The target was an Hsp20/alpha crystallin family protein from a Planctomycetota bacterium, one of the small heat shock proteins. Its site offered strand edges for backbone pairing and a helical stretch rich in leucine and methionine.

Target sequence: MEVGPKRATFRGRSMHRLSLAGSHEDLGHLARHMSSLMQRVLHSGFSPAGRSSDWTPAVDVSEAADRYEIVVELAGVRREDIQVFTENHFLSVAGRRGDPTCPDKMCVHQMEIEQGRFCRRLRLPDDADEAGVEARQRDGLLTITIPKRAAPPREDRP

The starting design was an 86-residue minibinder: GPVVRRPRSNAYFIDDELRLRPFLAIEVEYDERDRVVSITIEVDPEDEEEARRLARFFLSLPGLSEETRRQLERFFGEVLREIRRR

Here is the predicted structure of the unmutated complex.
């Protein structure tokens, strides 16, 4: 259970925070739309168009004693074009890849490299601690590391 | 009543040190009757353009009450002023 704002600070930066006030009815209505909002960010970045993904990157998932490692194949994708999301034991990687070929090409003889918006969603094991997620991009691979929680997890509460 | 569920969603970019940078989090608290008792929004936009995009994202939600709209407008106004002081 994540209680309090300890998880709101990431690498020494504080986020701007708003706690919305309202009736249960207003907040309930809004909460449904906020889940949709996160899905829209996942599938379209900040774009209000809400477009679906054009391709799905390959992923390998492995487990070490203290962590899970997720490697996503994103050759040619700039770091500025990658977003990572966590929600309810799911991890998603979304973004876009531009056309890797020369802009002044006369014709196409073969085209197999997928381009455009991408998204990959993964369900994480129950003992994965999303609050500790870290990532590193190198050589066209995005490696995401998620630590394991201390065993055994409590069943109730929080 | 007591909070029995607190789902949280987080969104990150990859920064110039090739590490995760959080830019948006949403946390919802539910009571035992499955009613929403709290919604918390956290943002850390890198620049004014990102902040304005986040503001539009939230203000475009259908069915916002006038009070909720004012809270969001005030909040993002404060965020923008903070960014401009950097």
């Amino acid at each position: 259970m994540e209680v309090g704002p300890k998880r709101a600070t990431f690498r020494g930066r504080s986020m701007h925070r708003l706690s919305l006030a309202g009736s249960h009815e207003d907040l309930g209505h809004l909460a449904r739309h906020m889940s949709s909002l996160m899905q829209r960010v996942l599938h379209s970045g900040f774009s209000p168009a809400g477009r679906s993904s054009d391709w799905t990157p390959a992923v390998d998932v492995s487990e070490a004693a203290d962590r899970y490692e997720i490697v996503v194949e994103l050759a040619g994708v700039r770091r500025e074009d990658i977003q990572v999301f966590t929600e309810n034991h799911f991890l998603s990687v979304a973004g876009r890849r531009g056309d890797p070929t020369c802009p002044d090409k006369m014709c196409v003889h073969q085209m197999e490299i997928e381009q455009g918006r991408f998204c990959r969603r993964l369900r994480l094991p129950d003992d994965a601690d999303e609050a500790g997620v870290e990532a590193r991009q190198r050589d066209g691979l995005l490696t995401i590391t998620i630590p394991k929680r201390a065993a055994p997890p409590r069943e109730d509460r929080p | 009543g007591p909070v029995v569920r607190r789902p949280r969603s987080n969104a990150y970019f990859i920064d110039d040190e090739l590490r995760l940078r959080p830019f948006l989090a949403i946390e919802v608290e539910y009571d035992e009757r499955d009613r929403v008792v709290s919604i918390t929004i956290e943002v850390d936009p890198e620049d004014e353009e990102e902040a304005r995009r986040l503001a539009r994202f939230f203000l475009s939600l259908p069915g916002l009450s006038e009070e909720t709209r004012r809270q969001l407008e005030r909040f993002f106004g404060e965020v923008l002023r903070e960014i401009r002081r950097r």

All structures and binding outcomes here were estimated by computation, and none was measured.

The first mutant changed R to K at position 19, and the predicted call was essentially no effect on binding. On the binder's second strand, arginine had only grazed target A135, and lysine, with the same charge, grazed target A135 and R136. The starting design remained the parent, the best design so far on which each new mutant was built.

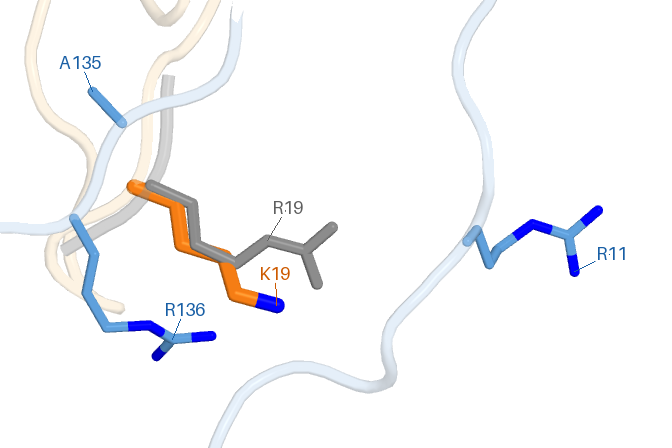
R to K at position 19 near target R11, A135 and R136, with the old side chain gray, the new one orange and target residues blue. Each close-up shows one of several predicted models, with close polar atoms joined by dashes; the description keeps to bonds found in a majority of the models.

Provided N to S at position 10 and R to K at position 74 were both present, the binder's hold was predicted to tighten. Serine kept the first strand's backbone hydrogen bond with target T86 but gave up asparagine's additional bond to it. Position 74, in the second helix, had no lasting target contact before or after. The contacts did not explain the gain, and neither mutation could be credited alone. Both were carried forward.

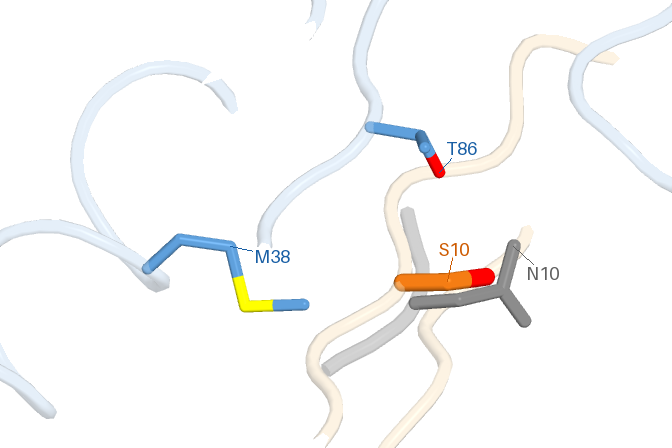
N to S at position 10, with target M38 and T86.

Bearing F to L at position 23, the binder was predicted to bind less strongly. Both side chains on the second strand only brushed target M15 and V41, so the contacts left the loss unexplained. Phenylalanine stayed.

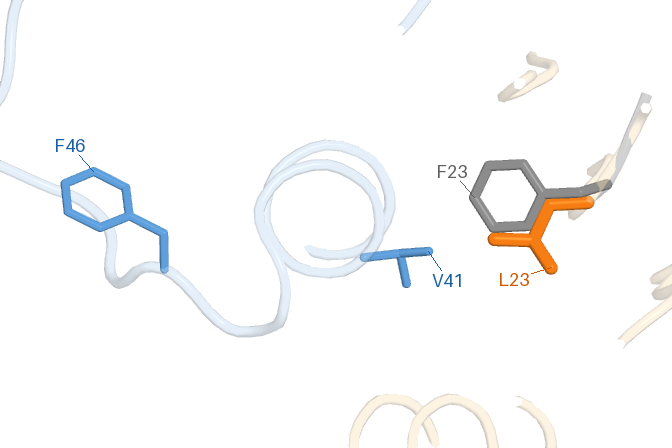
F to L at position 23, with target V41 and F46.

Against the target, the mutant with T to I at position 68 was computed to perform on par with the parent. Threonine in the second helix had lightly touched target L20, A21, D26 and L30. Isoleucine packed against target L20, a reasonable nonpolar match, but brought no clear benefit and was not kept.

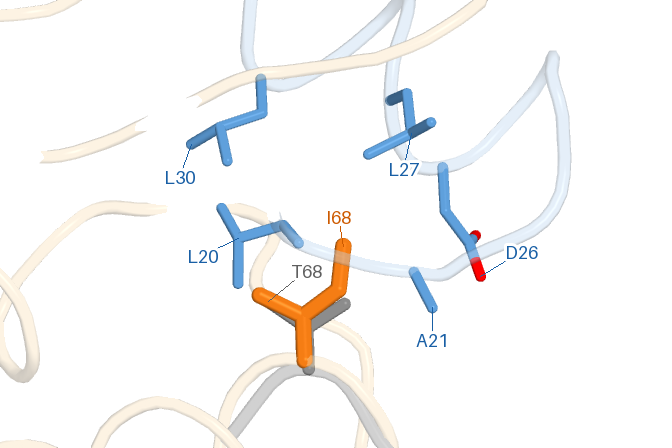
T to I at position 68, with target L20, A21, D26, L27 and L30.

In predicted binding, the mutant with E to Q at position 46 was impaired. This loop position made no steady target contact in either form, yet binder L18 lost its backbone hydrogen bond and packing with target Q137. Removing the charge may therefore have acted indirectly.

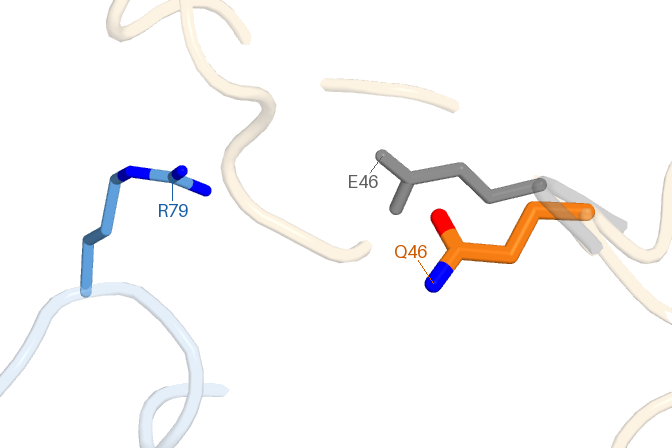
E to Q at position 46, with target R79.

Next came I to V at position 14, and the predicted call was a large reduction in binding. Like isoleucine, valine on the first strand made a backbone hydrogen bond to target R79 and packed against target R79 and I82. Being one carbon smaller, it may have filled that space less well, although the retained contacts did not account for so large a loss.

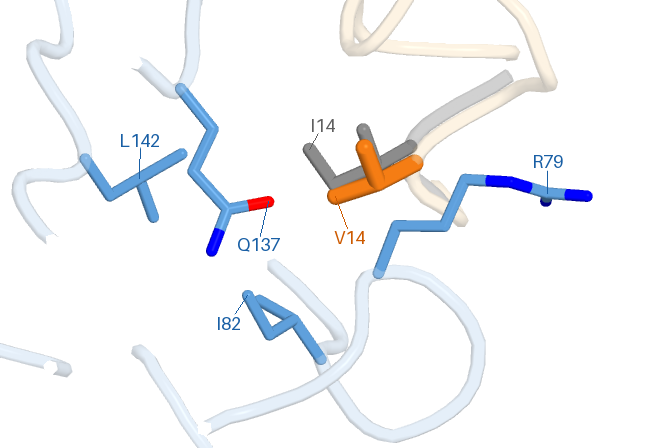
I to V at position 14, with target R79, I82, Q137 and L142.

With Y to K at position 12 in place, the modelled hold loosened greatly. Tyrosine had paired its backbone with target V84 and rested against target V84 and V133, whereas lysine found no stable contact. Binder I14 and L18 also lost their hydrogen bonds to target R79 and Q137, respectively. A charged side chain probably suited this nonpolar patch poorly and unsettled the neighboring strand pairing, despite a new salt bridge from binder E46 to target R13.

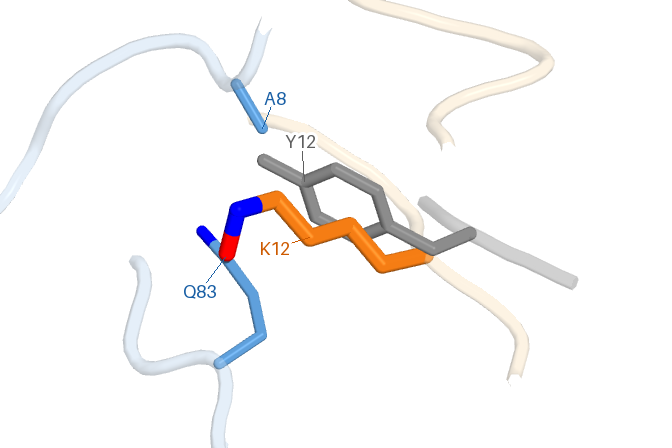
Y to K at position 12, with the old binder laid onto the new pose near target A8 and Q83.

Carrying T to D at position 68, the binder was expected to bind less strongly. Of threonine's light contacts, aspartate retained only the one with target L30. Binder I39 and I41 stopped packing against target L20, and binder Q71 lost its hydrogen bond to the backbone of target A21. Since isoleucine had been tolerated here, the likely problem was a charge beside the target's leucines.

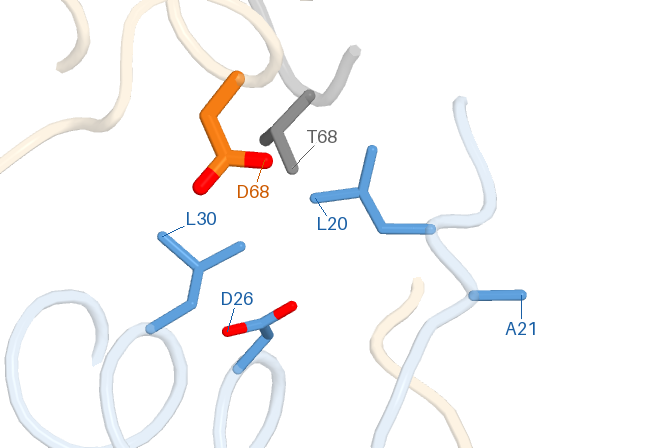
T to D at position 68, with target L20, A21, D26 and L30.

The mutant combining I to Y at position 14 with V to I at position 37 was predicted to perform far worse than the parent. Tyrosine lost the contacts with target R79 and I82, while position 37 on the third strand still only skimmed target L27. Binder Y12 also left target V133, and binder L18 left target Q137. An oversized ring at position 14 was a plausible cause, though the two mutations were not tested separately.

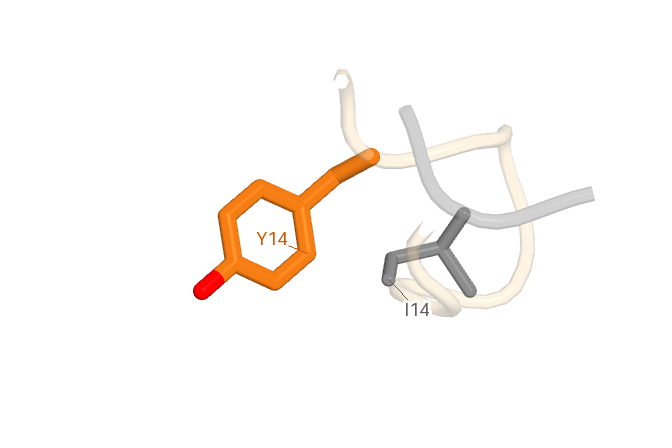
I to Y at position 14, with the old binder laid onto the new pose.

Binding-wise, the mutant with V to H at position 79 was computed to be impaired. Valine in the second helix had packed against target H16, and histidine kept that contact while adding a hydrogen bond to it. The new bond perhaps failed to repay the cost of drawing a larger, polar group out of water.

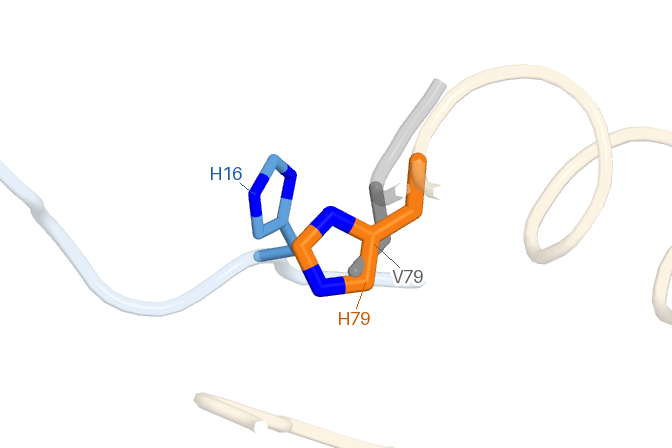
V to H at position 79, with target H16.

For D to N at position 16, the prediction was sharply reduced binding. Aspartate, in the loop between the first two strands, had made glancing contact with target R79, whereas asparagine brushed target F90 and R121 instead. The side chains were similar in shape, which suggested that the negative charge had helped position the loop near target R79, even without a steady salt bridge.

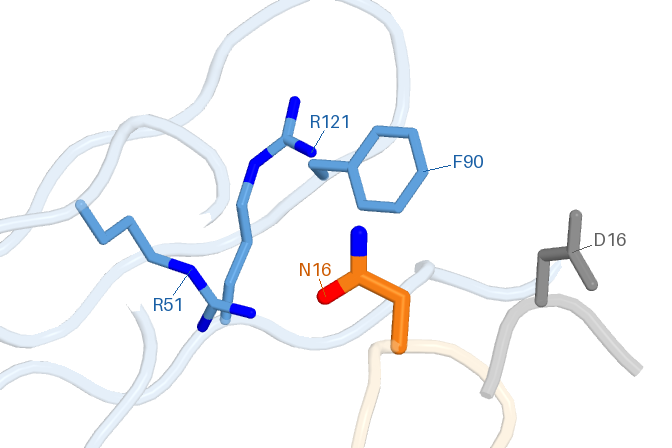
D to N at position 16, with the old binder laid onto the new pose near target R51, F90 and R121.

Once L to G at position 18 was present, the predicted hold tightened. Leucine on the second strand had packed against target R79 and Q137. Glycine gave up that packing but preserved the backbone hydrogen bond with target Q137, and elsewhere binder F57 gained contact with target F46. Glycine's flexibility may have let the strand pair with less strain. This mutant became the parent.

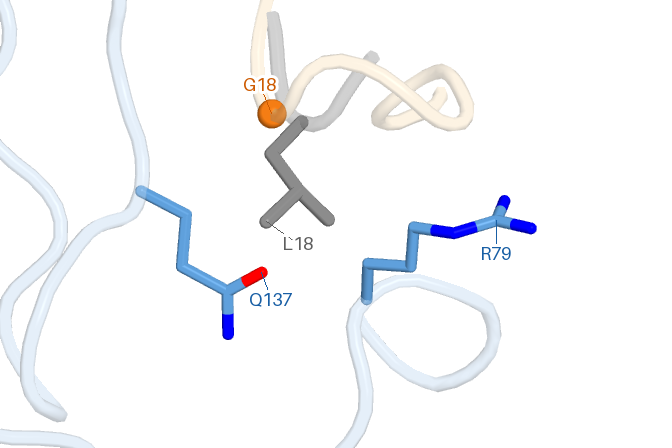
L to G at position 18, with target R79 and Q137.

Bearing P to A at position 22 and F to Q at position 23, the binder was modelled as binding far less strongly. In the parent, these second-strand residues had packed against target M15 and F46, respectively. Alanine made no steady contact, and glutamine merely grazed target M15. Binder A11 and Y12 also lost packing against target F85, V84 and V133. Losing proline's rigidity, the aromatic ring or both may have displaced the adjoining strand.

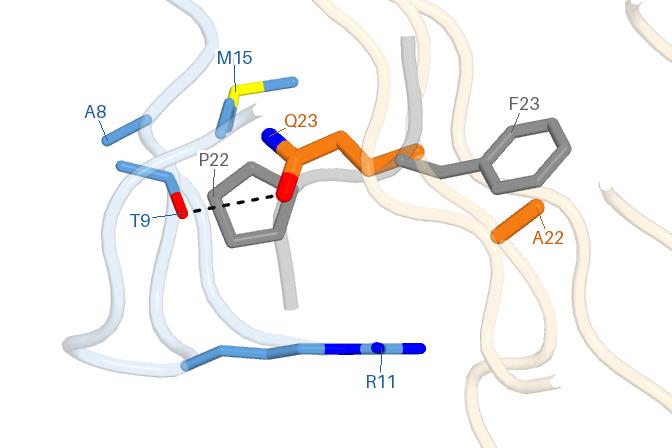
P to A at position 22 and F to Q at position 23, with the old binder laid onto the new pose near target A8, T9, R11 and M15.

Against the target, the mutant with T to I at position 40 and F to I at position 58 was predicted to perform about as well as the parent. Position 40 on the third strand kept target R17 and added S19, while position 58 in the first helix kept target L37 but lost M34. Gains and losses may have offset each other, or both may have mattered little. Neither mutation was retained.

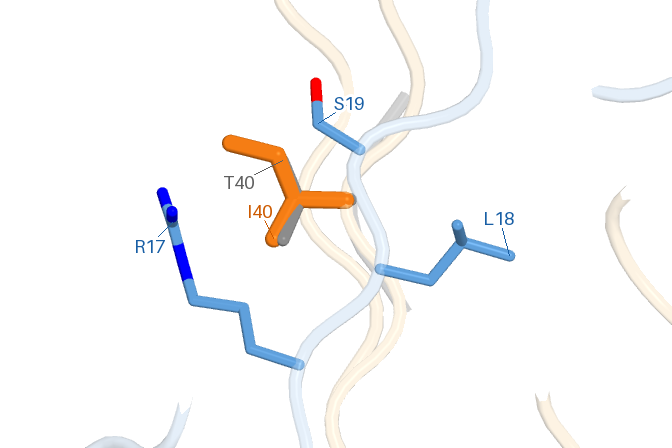
T to I at position 40, with target R17, L18 and S19.

In computed binding, the mutant with A to I at position 11 was improved. Alanine on the first strand had packed only against target F85, whereas isoleucine also reached M38, V41 and L42 on the target's helix. The larger, branched side chain apparently filled a hydrophobic space between the target's strand and helix, outweighing the lost contact between binder F23 and target F46. This mutant became the parent.

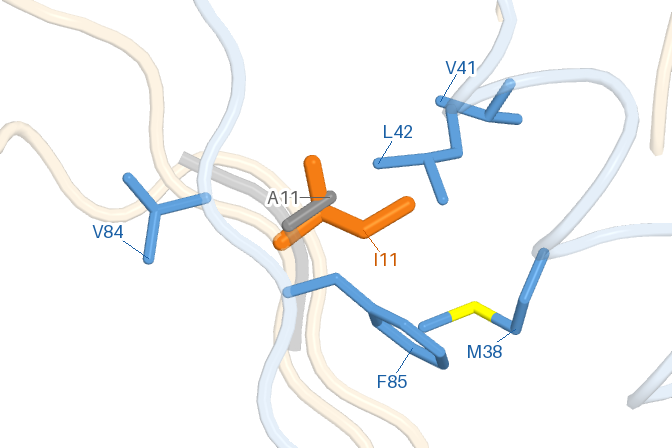
A to I at position 11, with target M38, V41, L42, V84 and F85.

Then came F to R at position 57, and the predicted call was little change in binding. Phenylalanine in the first helix had lain against target L37, R40 and V41. Arginine kept the latter two and hydrogen-bonded to target S44, so its long stem and polar tip may have compensated for the ring. The parent was left unchanged.

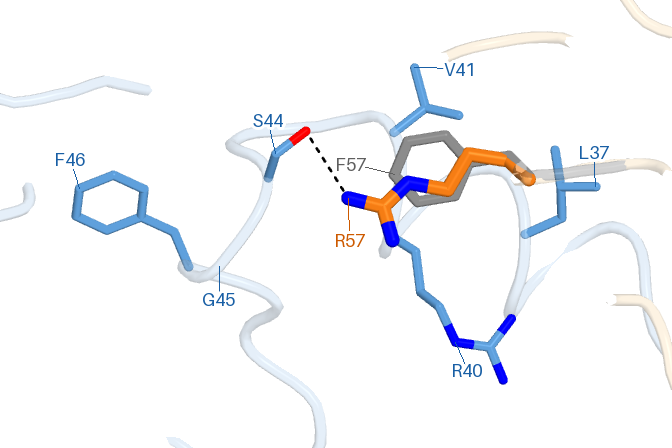
F to R at position 57, with target L37, R40, V41 and S44.

With S to Y at position 10 present, the hold was predicted to loosen. Tyrosine preserved the backbone bond with target T86 and added packing against target F10, as did binder Y12 and P22. However, binder I11, L24 and F57 lost their respective contacts with target L42, V41 and R40. The bulky ring seemed to gain one surface at the expense of the target's helix, and serine stayed.

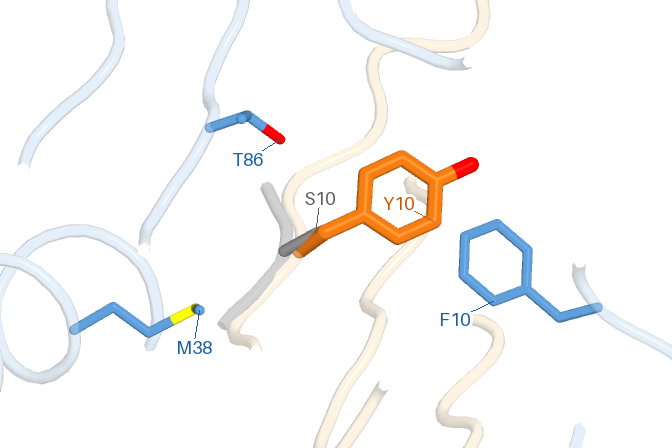
S to Y at position 10, with target F10, M38 and T86.

The best design overall carried N to S at position 10, A to I at position 11, L to G at position 18 and R to K at position 74. It was predicted to bind far better than the starting design, and its interface was modelled with confidence.

Final sequence: GPVVRRPRSSIYFIDDEGRLRPFLAIEVEYDERDRVVSITIEVDPEDEEEARRLARFFLSLPGLSEETRRQLEKFFGEVLREIRRR

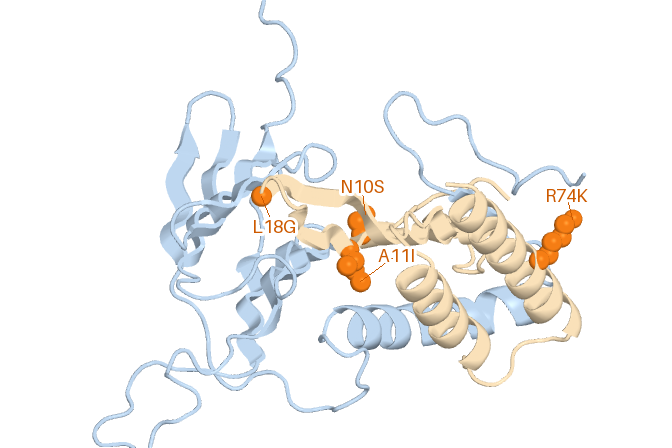
The final complex, with the target pale blue, the binder pale orange and side chains that differ from the start as orange spheres.

Taken together, the predictions favored a binder that paired its backbone with the target's strands. Binder positions 10 and 12 paired with target T86 and V84, position 18 with target Q137, and positions 39, 41 and 43 with target L20, L18 and H16. Around that framework, they favored a branched hydrophobe at binder position 11 reaching the target's helix, tyrosine at 12 against target V84 and V133, and isoleucine at 14 against target R79 and I82. They also preferred small residues at binder positions 10 and 18, acidic ones at 16 and 46, proline with phenylalanine at 22 and 23, and valine over histidine at 79.

Binder positions 19 and 57 tolerated the changes tried. The predictions argued against lysine at 12 or aspartate at 68 beside nonpolar target surfaces, against resizing position 14, and against neutralizing either of those acidic loop residues.